# Tracing a nanobody's interface with a Kribbella DUF4262 protein

An arginine on a loop stands out at this site on the target, a DUF4262 domain-containing protein from Kribbella. On a surface rich in acidic residues, it offers a positive charge and a long side chain to lean against.

Target sequence: MADSDEVFLAVGGAVEVVAARVAEVLGLGDGLEPEDGSGEWAFVGRARTVDAPMGVFIGPNYLGSEPGVLTALDAYPVMVDIQFRTHKPLQAEEARLAFELMVAGMPDVPALLVHNVELLVAAYVPGQAPRYFEADLTPDAEDVETWGRGYCGRIE

Starting nanobody (VHH) sequence: QVQLVESGGGLVQPGGSLRLSCAASGSLIGILEVGWYRQAPGEQRESVASMEPEDIINYADSVKGRFTISRDNAKNTVALQMNSLKPEDTAVYYCHAERVGKSQFLDYWGQGTQVTVSS

In silico complex, binder last:
Amino acid sequence: MADSDEVFLAVGGAVEVVAARVAEVLGLGDGLEPEDGSGEWAFVGRARTVDAPMGVFIGPNYLGSEPGVLTALDAYPVMVDIQFRTHKPLQAEEARLAFELMVAGMPDVPALLVHNVELLVAAYVPGQAPRYFEADLTPDAEDVETWGRGYCGRIE
Amino acid sequence: QVQLVESGGGLVQPGGSLRLSCAASGSLIGILEVGWYRQAPGEQRESVASMEPEDIINYADSVKGRFTISRDNAKNTVALQMNSLKPEDTAVYYCHAERVGKSQFLDYWGQGTQVTVSS
């Protein structure tokens, strides 16, 4: 059963530079350079929910490239993917802790916490406290009245 | 790409000792776990001993106090010292490594080395 948990960052510039900022904030080790031209950097970190290693993958947001399809993710060029191999039930909480660390350590960067690329869990806008959403909010256009105008996805 | 080559298996009497060695080469950045698994005929492969980053070590209950995992960073080797061997330790022993890859974890296995504990 594959679950994913992600933090999306509204920050420009080279992905390598963003990855270095995130690695510093999260206390990650050396990053593995992209092997296939994807632009994705891979890190090993020590989890906070359990004494175990985890994977942290930082690269371009590939989900916002569909023409004519509006999502909350479109404004966030960088994706941080948090993965466990053997502690999957703790992965969502691990991602939440990572989101909170990134908010604290990168207060200038808008961020989204997302579960399975399907559920908007939280959003951070600089100058405001992070906001956590109900479990059924999606990044899709059908929910744009909730996420779009004042909660997340602002590109200013 | 990680390559793993085991050595040190063989036939030993109960109560005896063996030392297995695993030489690792290739891309060794991003390793989350290195260790030893074993598989007896008709059984599932099981973890025996593993080492995580920062020298965090785990053993199967059946081998605690008898087996010791260690590494030599200068030679990129991981060793399993097996003492007080029992017939139930008879199995093929595999070196294993887990590494981060593109958005996923990658597993690498050696070809295995036979350990037989028999009188």

Numbering runs sequentially along each chain, with no antibody scheme applied. That arginine, target Arg85, meets the binder's third complementarity-determining loop, CDR3. CDR2 faces target Arg46, while CDR1 rests on target Val44, Pro53 and Met54.

All structures and binding effects here are model predictions, and experiments might show something different. Each trial makes a substitution in the parent, meaning the best design so far.

## 1. p.Asp107Thr

In CDR3, p.Asp107Thr is expected to make little difference. Binder Asp107 forms a salt bridge with target Arg85, which threonine only grazes. Binder Pro53 also loses a backbone hydrogen bond to target Arg46, and binder Lys102 leaves target Ser38. The bridge seems dispensable, perhaps because binder Glu98 also pairs with Arg85. The parent stays.

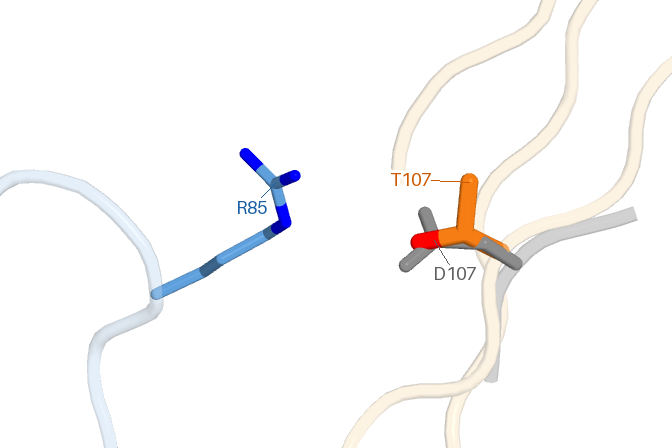
The p.Asp107Thr substitution beside target Arg85, with the old side chain gray, the new one orange and the target blue. These views use one predicted model apiece and draw its polar contacts as dashes; the text goes by what most predictions agree on, which may be fewer bonds.

## 2. p.Lys102Pro

This CDR3 substitution is expected to hurt severely and is dropped. Binder Lys102 pairs with target Asp36 and lies against Ser38, whereas the proline variant cannot be placed reliably. Proline removes the charge and restricts the backbone, and either might unsettle the loop.

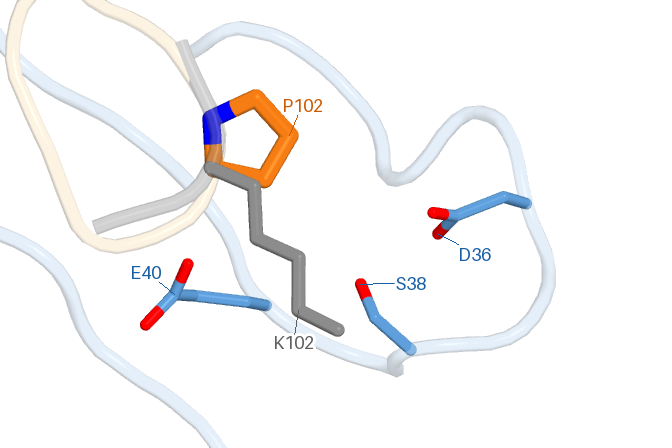
The site of p.Lys102Pro, with target Asp36, Ser38 and Glu40.

## 3. p.Ile31Leu

Making p.Ile31Leu in CDR1 is expected to hurt greatly, so isoleucine stays. Binder Ile31 only brushes target Val44, yet its isomer leaves the binder's position uncertain. The contacts do not explain this result.

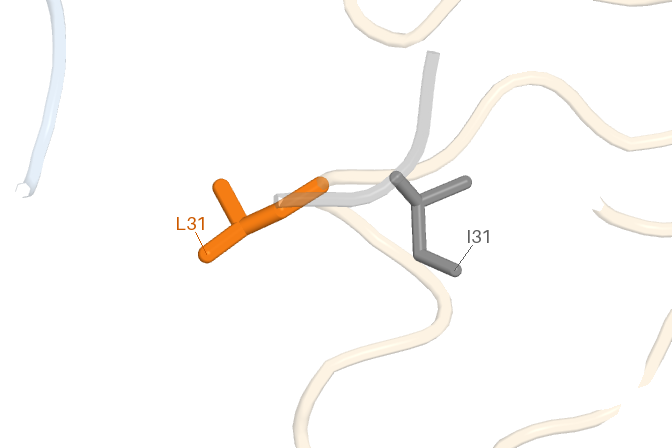
The p.Ile31Leu variant overlaid on the parent's pose, with no target residue near enough to draw.

## 4. p.Lys102Leu

Back in CDR3, p.Lys102Leu is expected to hurt badly and is discarded. Leucine cannot reproduce lysine's pairing with target Asp36, and no dependable arrangement emerges. A nonpolar side chain may be a poor neighbor for this acidic target loop.

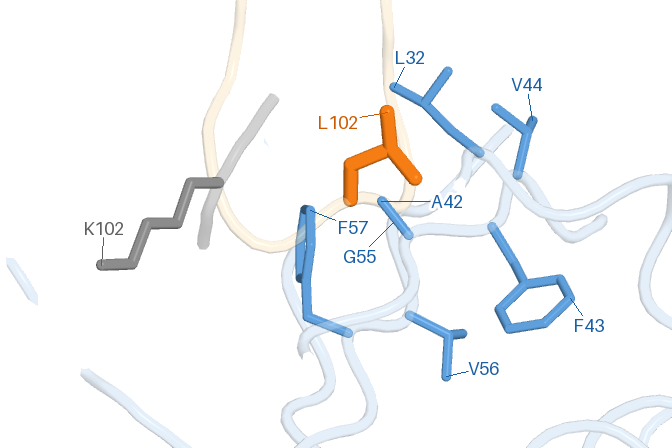
The p.Lys102Leu variant superimposed on the parent's pose, with target residues including Leu32, Ala42, Val44 and Phe57.

## 5. p.Lys102Ser

The substitution p.Lys102Ser is expected to hurt, though less than proline or leucine. The modelled complex is too uncertain to show what replaces lysine's contacts with target Asp36 and Ser38. Serine's polarity may partly make up for its lack of charge. The starting design remains the parent.

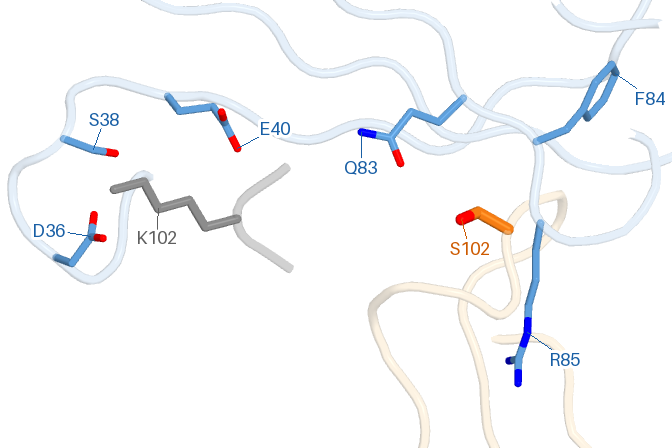
The p.Lys102Ser variant placed on the parent's pose, with target residues including Asp36, Ser38 and Glu40.

## 6. p.Gln104Arg

Nearby in CDR3, p.Gln104Arg is expected to help greatly. Binder Gln104 hardly reaches target Phe57 and Gln83. Arginine lies against Phe57 and forms salt bridges with target Glu40 and Asp81. Its long side chain and flat, positive tip plausibly suit an aromatic ring with acids close by.

Elsewhere, binder Ile29 gains contact with target Leu32. Binder Leu32 leaves target Met54, binder Lys102 leaves target Ser38, and binder Ser103 loses its backbone hydrogen bond to target Glu40. The gains apparently outweigh these losses, and this variant becomes the parent.

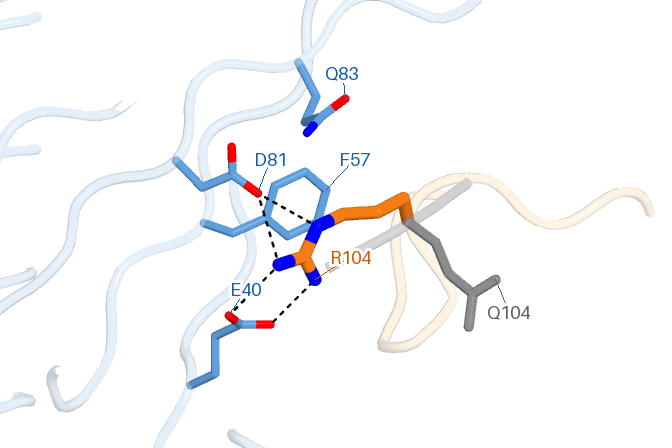
The p.Gln104Arg substitution among target Glu40, Phe57, Asp81 and Gln83.

## 7. p.Glu52Asp

In CDR2, p.Glu52Asp is expected to help. Both acids form a salt bridge with target Arg46 and touch target Pro53, so the visible difference lies with their neighbors. Binder Pro53 now meets target Pro53, binder Glu54 rests on target Arg46, and binder Ile56 reaches target Asp51. Being one methylene shorter, aspartate may draw the loop closer while preserving the charge pair. Asp52 joins Arg104 in the parent.

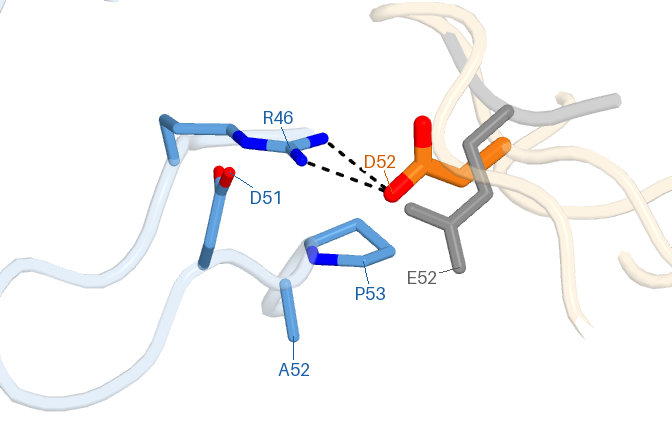
A view of p.Glu52Asp with target Arg46, Asp51, Ala52 and Pro53.

## 8. p.Ile29Arg

The CDR1 substitution p.Ile29Arg is expected to hurt substantially and is not kept. Binder Ile29 sits against target Asp30 and Leu32. Arginine retains the latter contact and hydrogen-bonds to the backbone of target Gly31.

In CDR3, binder Val100 gains target Leu32 and binder Ser103 hydrogen-bonds to target Glu40, but binder Arg104 loses its hold on target Glu40, Phe57 and Asp81. That indirect loss probably explains more than the local change does.

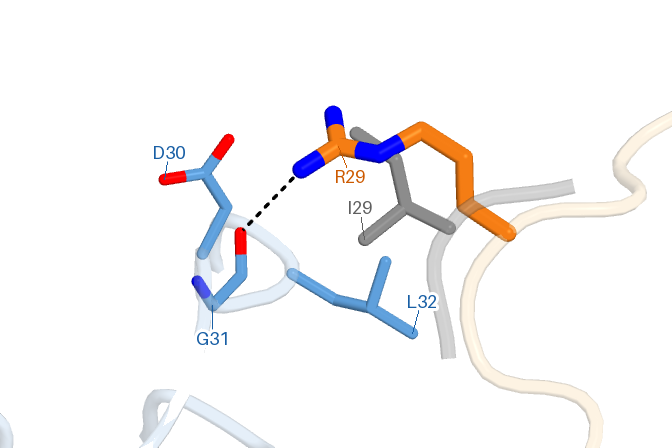
The p.Ile29Arg substitution alongside target Asp30, Gly31 and Leu32.

## 9. p.Asp52Thr

Introducing p.Asp52Thr into CDR2 is expected to hurt sharply. Threonine still touches target Pro53 but lacks the salt bridge to target Arg46, and the contact between binder Pro53 and target Pro53 disappears. Binder Glu54 picks up a bridge to Arg46 without rescuing the design, which suggests that the placement of the charge matters. The parent keeps Asp52.

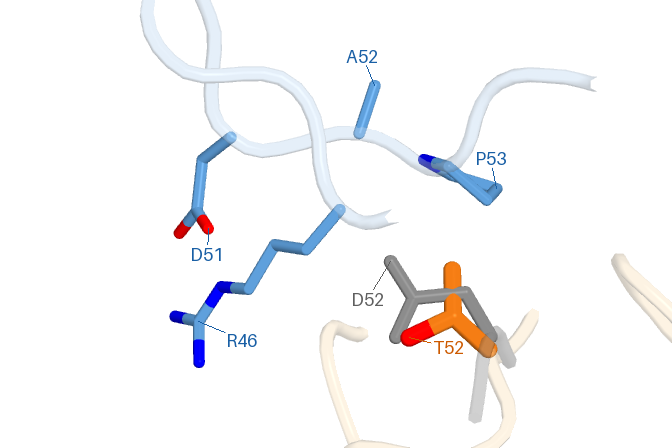
Target Arg46, Asp51, Ala52 and Pro53 around p.Asp52Thr.

## 10. p.Asp107Leu

This CDR3 substitution is expected to hurt, leaving the parent unchanged. Leucine gives up the bridge to target Arg85 and finds no lasting contact, while binder Glu98 loses its packing against that arginine. Threonine loses the same bridge harmlessly in trial 1, albeit in an earlier parent, so leucine's bulk or nonpolar character is the likelier problem.

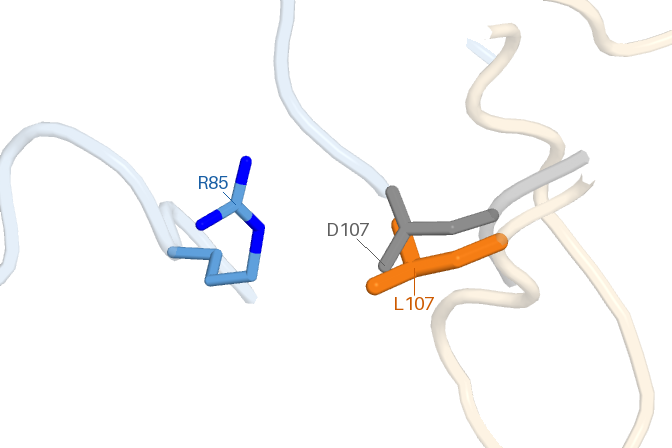
The p.Asp107Leu substitution with target Arg85.

## 11. p.Phe105Ile

Also in CDR3, p.Phe105Ile is expected to hurt. Binder Phe105 spans target Gly55, Gln83, Phe84 and Arg85. Isoleucine keeps only Gln83 and Arg85, adding a backbone hydrogen bond to the latter.

Binder Val100 gains target Leu32, and binder Ser103 hydrogen-bonds to target Glu40. However, binder Ile29 leaves target Asp30, and binder Arg99 and Arg104 lose their respective bridges to target Glu35 and Glu40. A broad ring may seat the loop better than a branched chain does. Phenylalanine stays.

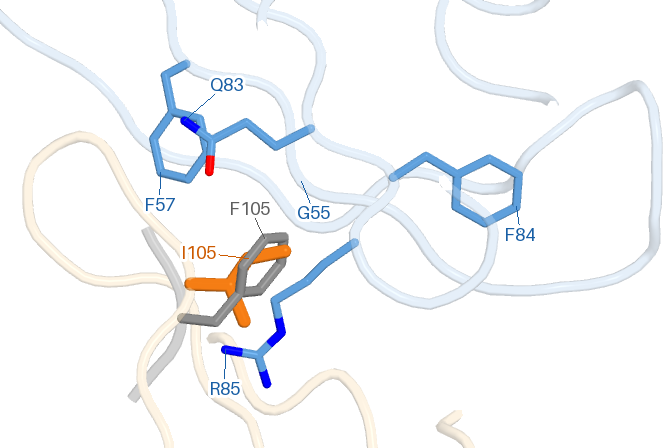
A close-up of p.Phe105Ile with target Gly55, Phe57, Gln83, Phe84 and Arg85.

## 12. p.Phe105Gln

At the same position, p.Phe105Gln is expected to hurt heavily and is set aside. Without the ring that reaches from target Gly55 to Arg85, the prediction offers no trustworthy binding geometry. Read alongside isoleucine, this suggests that both nonpolar surface and ring shape count here.

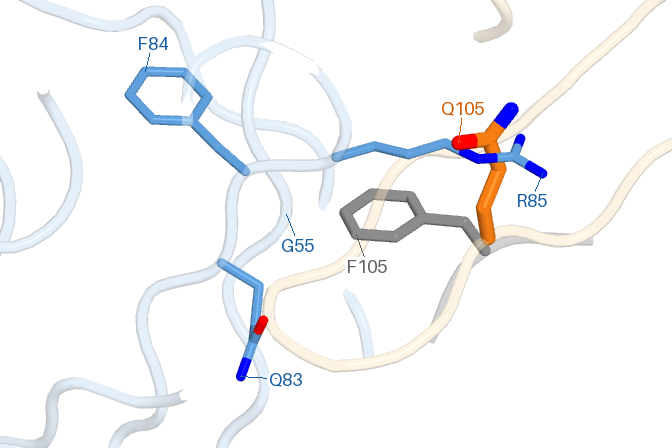
The p.Phe105Gln variant overlaid on the parent's pose, with target Gly55, Gln83, Phe84 and Arg85.

## 13. p.Ser27Leu

In CDR1, p.Ser27Leu is expected to hurt a great deal. Binder Ser27 skims target Leu32, whereas leucine contacts target Pro34 with the binder docked differently. The added bulk may encourage a less favorable arrangement, so a new contact need not be a gain. The parent stands.

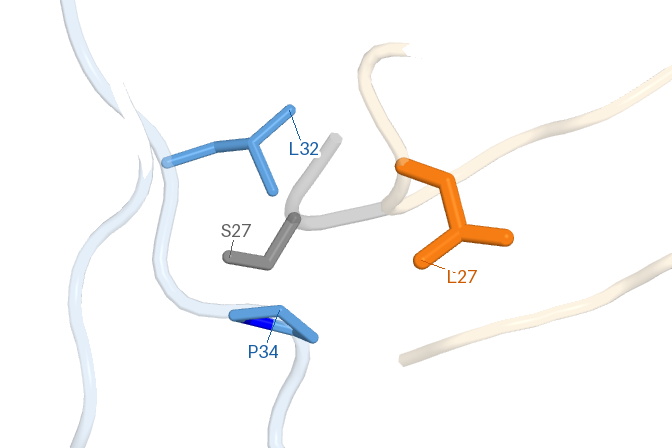
The p.Ser27Leu substitution with target Leu32 and Pro34, the parent superimposed on the new pose.

## 14. p.Lys102Asp

Reversing a CDR3 charge with p.Lys102Asp is expected neither to help nor to hurt appreciably, and the parent keeps lysine. The salt bridge to target Asp36 gives way to an acid close to the like charges of target Glu35 and Asp36. These contacts do not explain the tolerance.

The bridge therefore appears inessential in this parent. Position 102 may simply favor a charged, well-hydrated side chain, although proline, leucine and serine are tested only without Asp52 and Arg104.

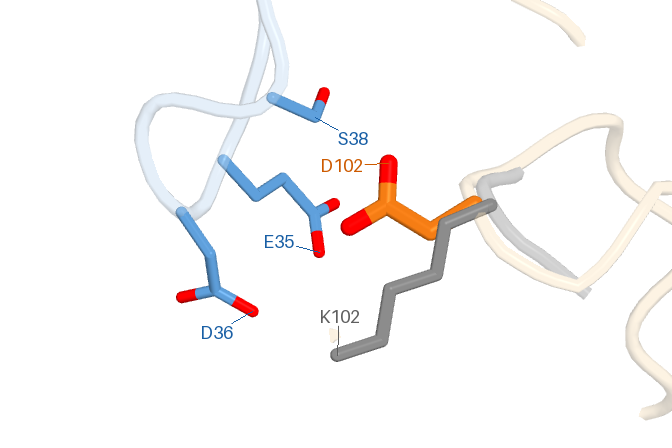
The p.Lys102Asp substitution near target Glu35, Asp36 and Ser38.

## 15. p.Leu32Trp

The CDR1 substitution p.Leu32Trp is expected to hurt severely and is not adopted. Binder Leu32 nestles against target Val44 and Pro53, but with tryptophan the binder's placement is unresolved. The larger ring system may not fit this patch.

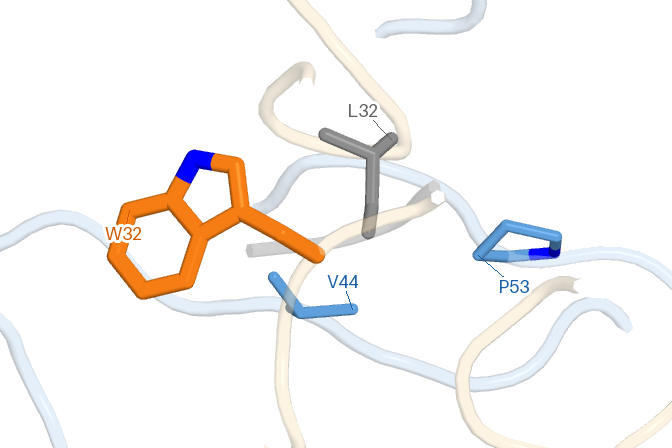
The p.Leu32Trp variant placed on the parent's pose, with target Val44 and Pro53.

## The resulting design

The best design is p.Glu52Asp + p.Gln104Arg, a combination expected to help greatly relative to the start, and its interface is predicted with confidence.

Final sequence: QVQLVESGGGLVQPGGSLRLSCAASGSLIGILEVGWYRQAPGEQRESVASMDPEDIINYADSVKGRFTISRDNAKNTVALQMNSLKPEDTAVYYCHAERVGKSRFLDYWGQGTQVTVSS

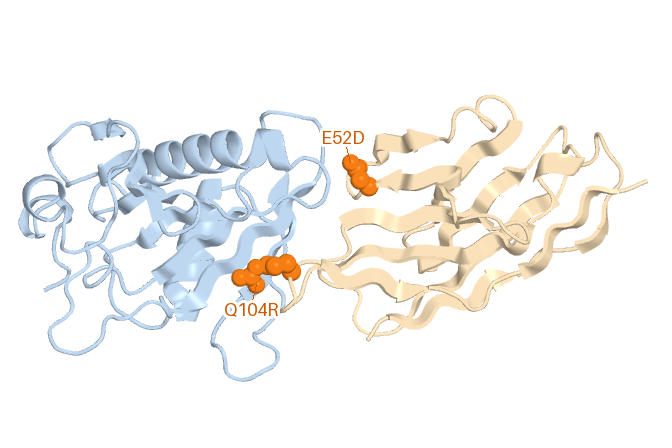
The whole final complex, with the target pale blue, the binder pale orange and the side chains changed by p.Glu52Asp + p.Gln104Arg as orange spheres.

## What this target wants from a binder

The predictions favor precisely placed charges alongside close nonpolar packing. In CDR3, that means arginine at 104 for target Glu40, Asp81 and Phe57, and phenylalanine at 105 across target Gly55 and Gln83 to Arg85. In CDR2, they favor a short acid at 52 facing target Arg46. Binder Glu98, Arg99 and Val100 also make contacts but remain untested.

In CDR1, the predictions prefer the existing Ser27, Ile29, Ile31 and Leu32 to each alternative tried, which argues against adding bulk or charge there, and for caution even with an isomer. At binder positions 102 and 107, they tolerate losing a salt bridge to aspartate and threonine, respectively, but disfavor leucine at either position and proline or serine at 102.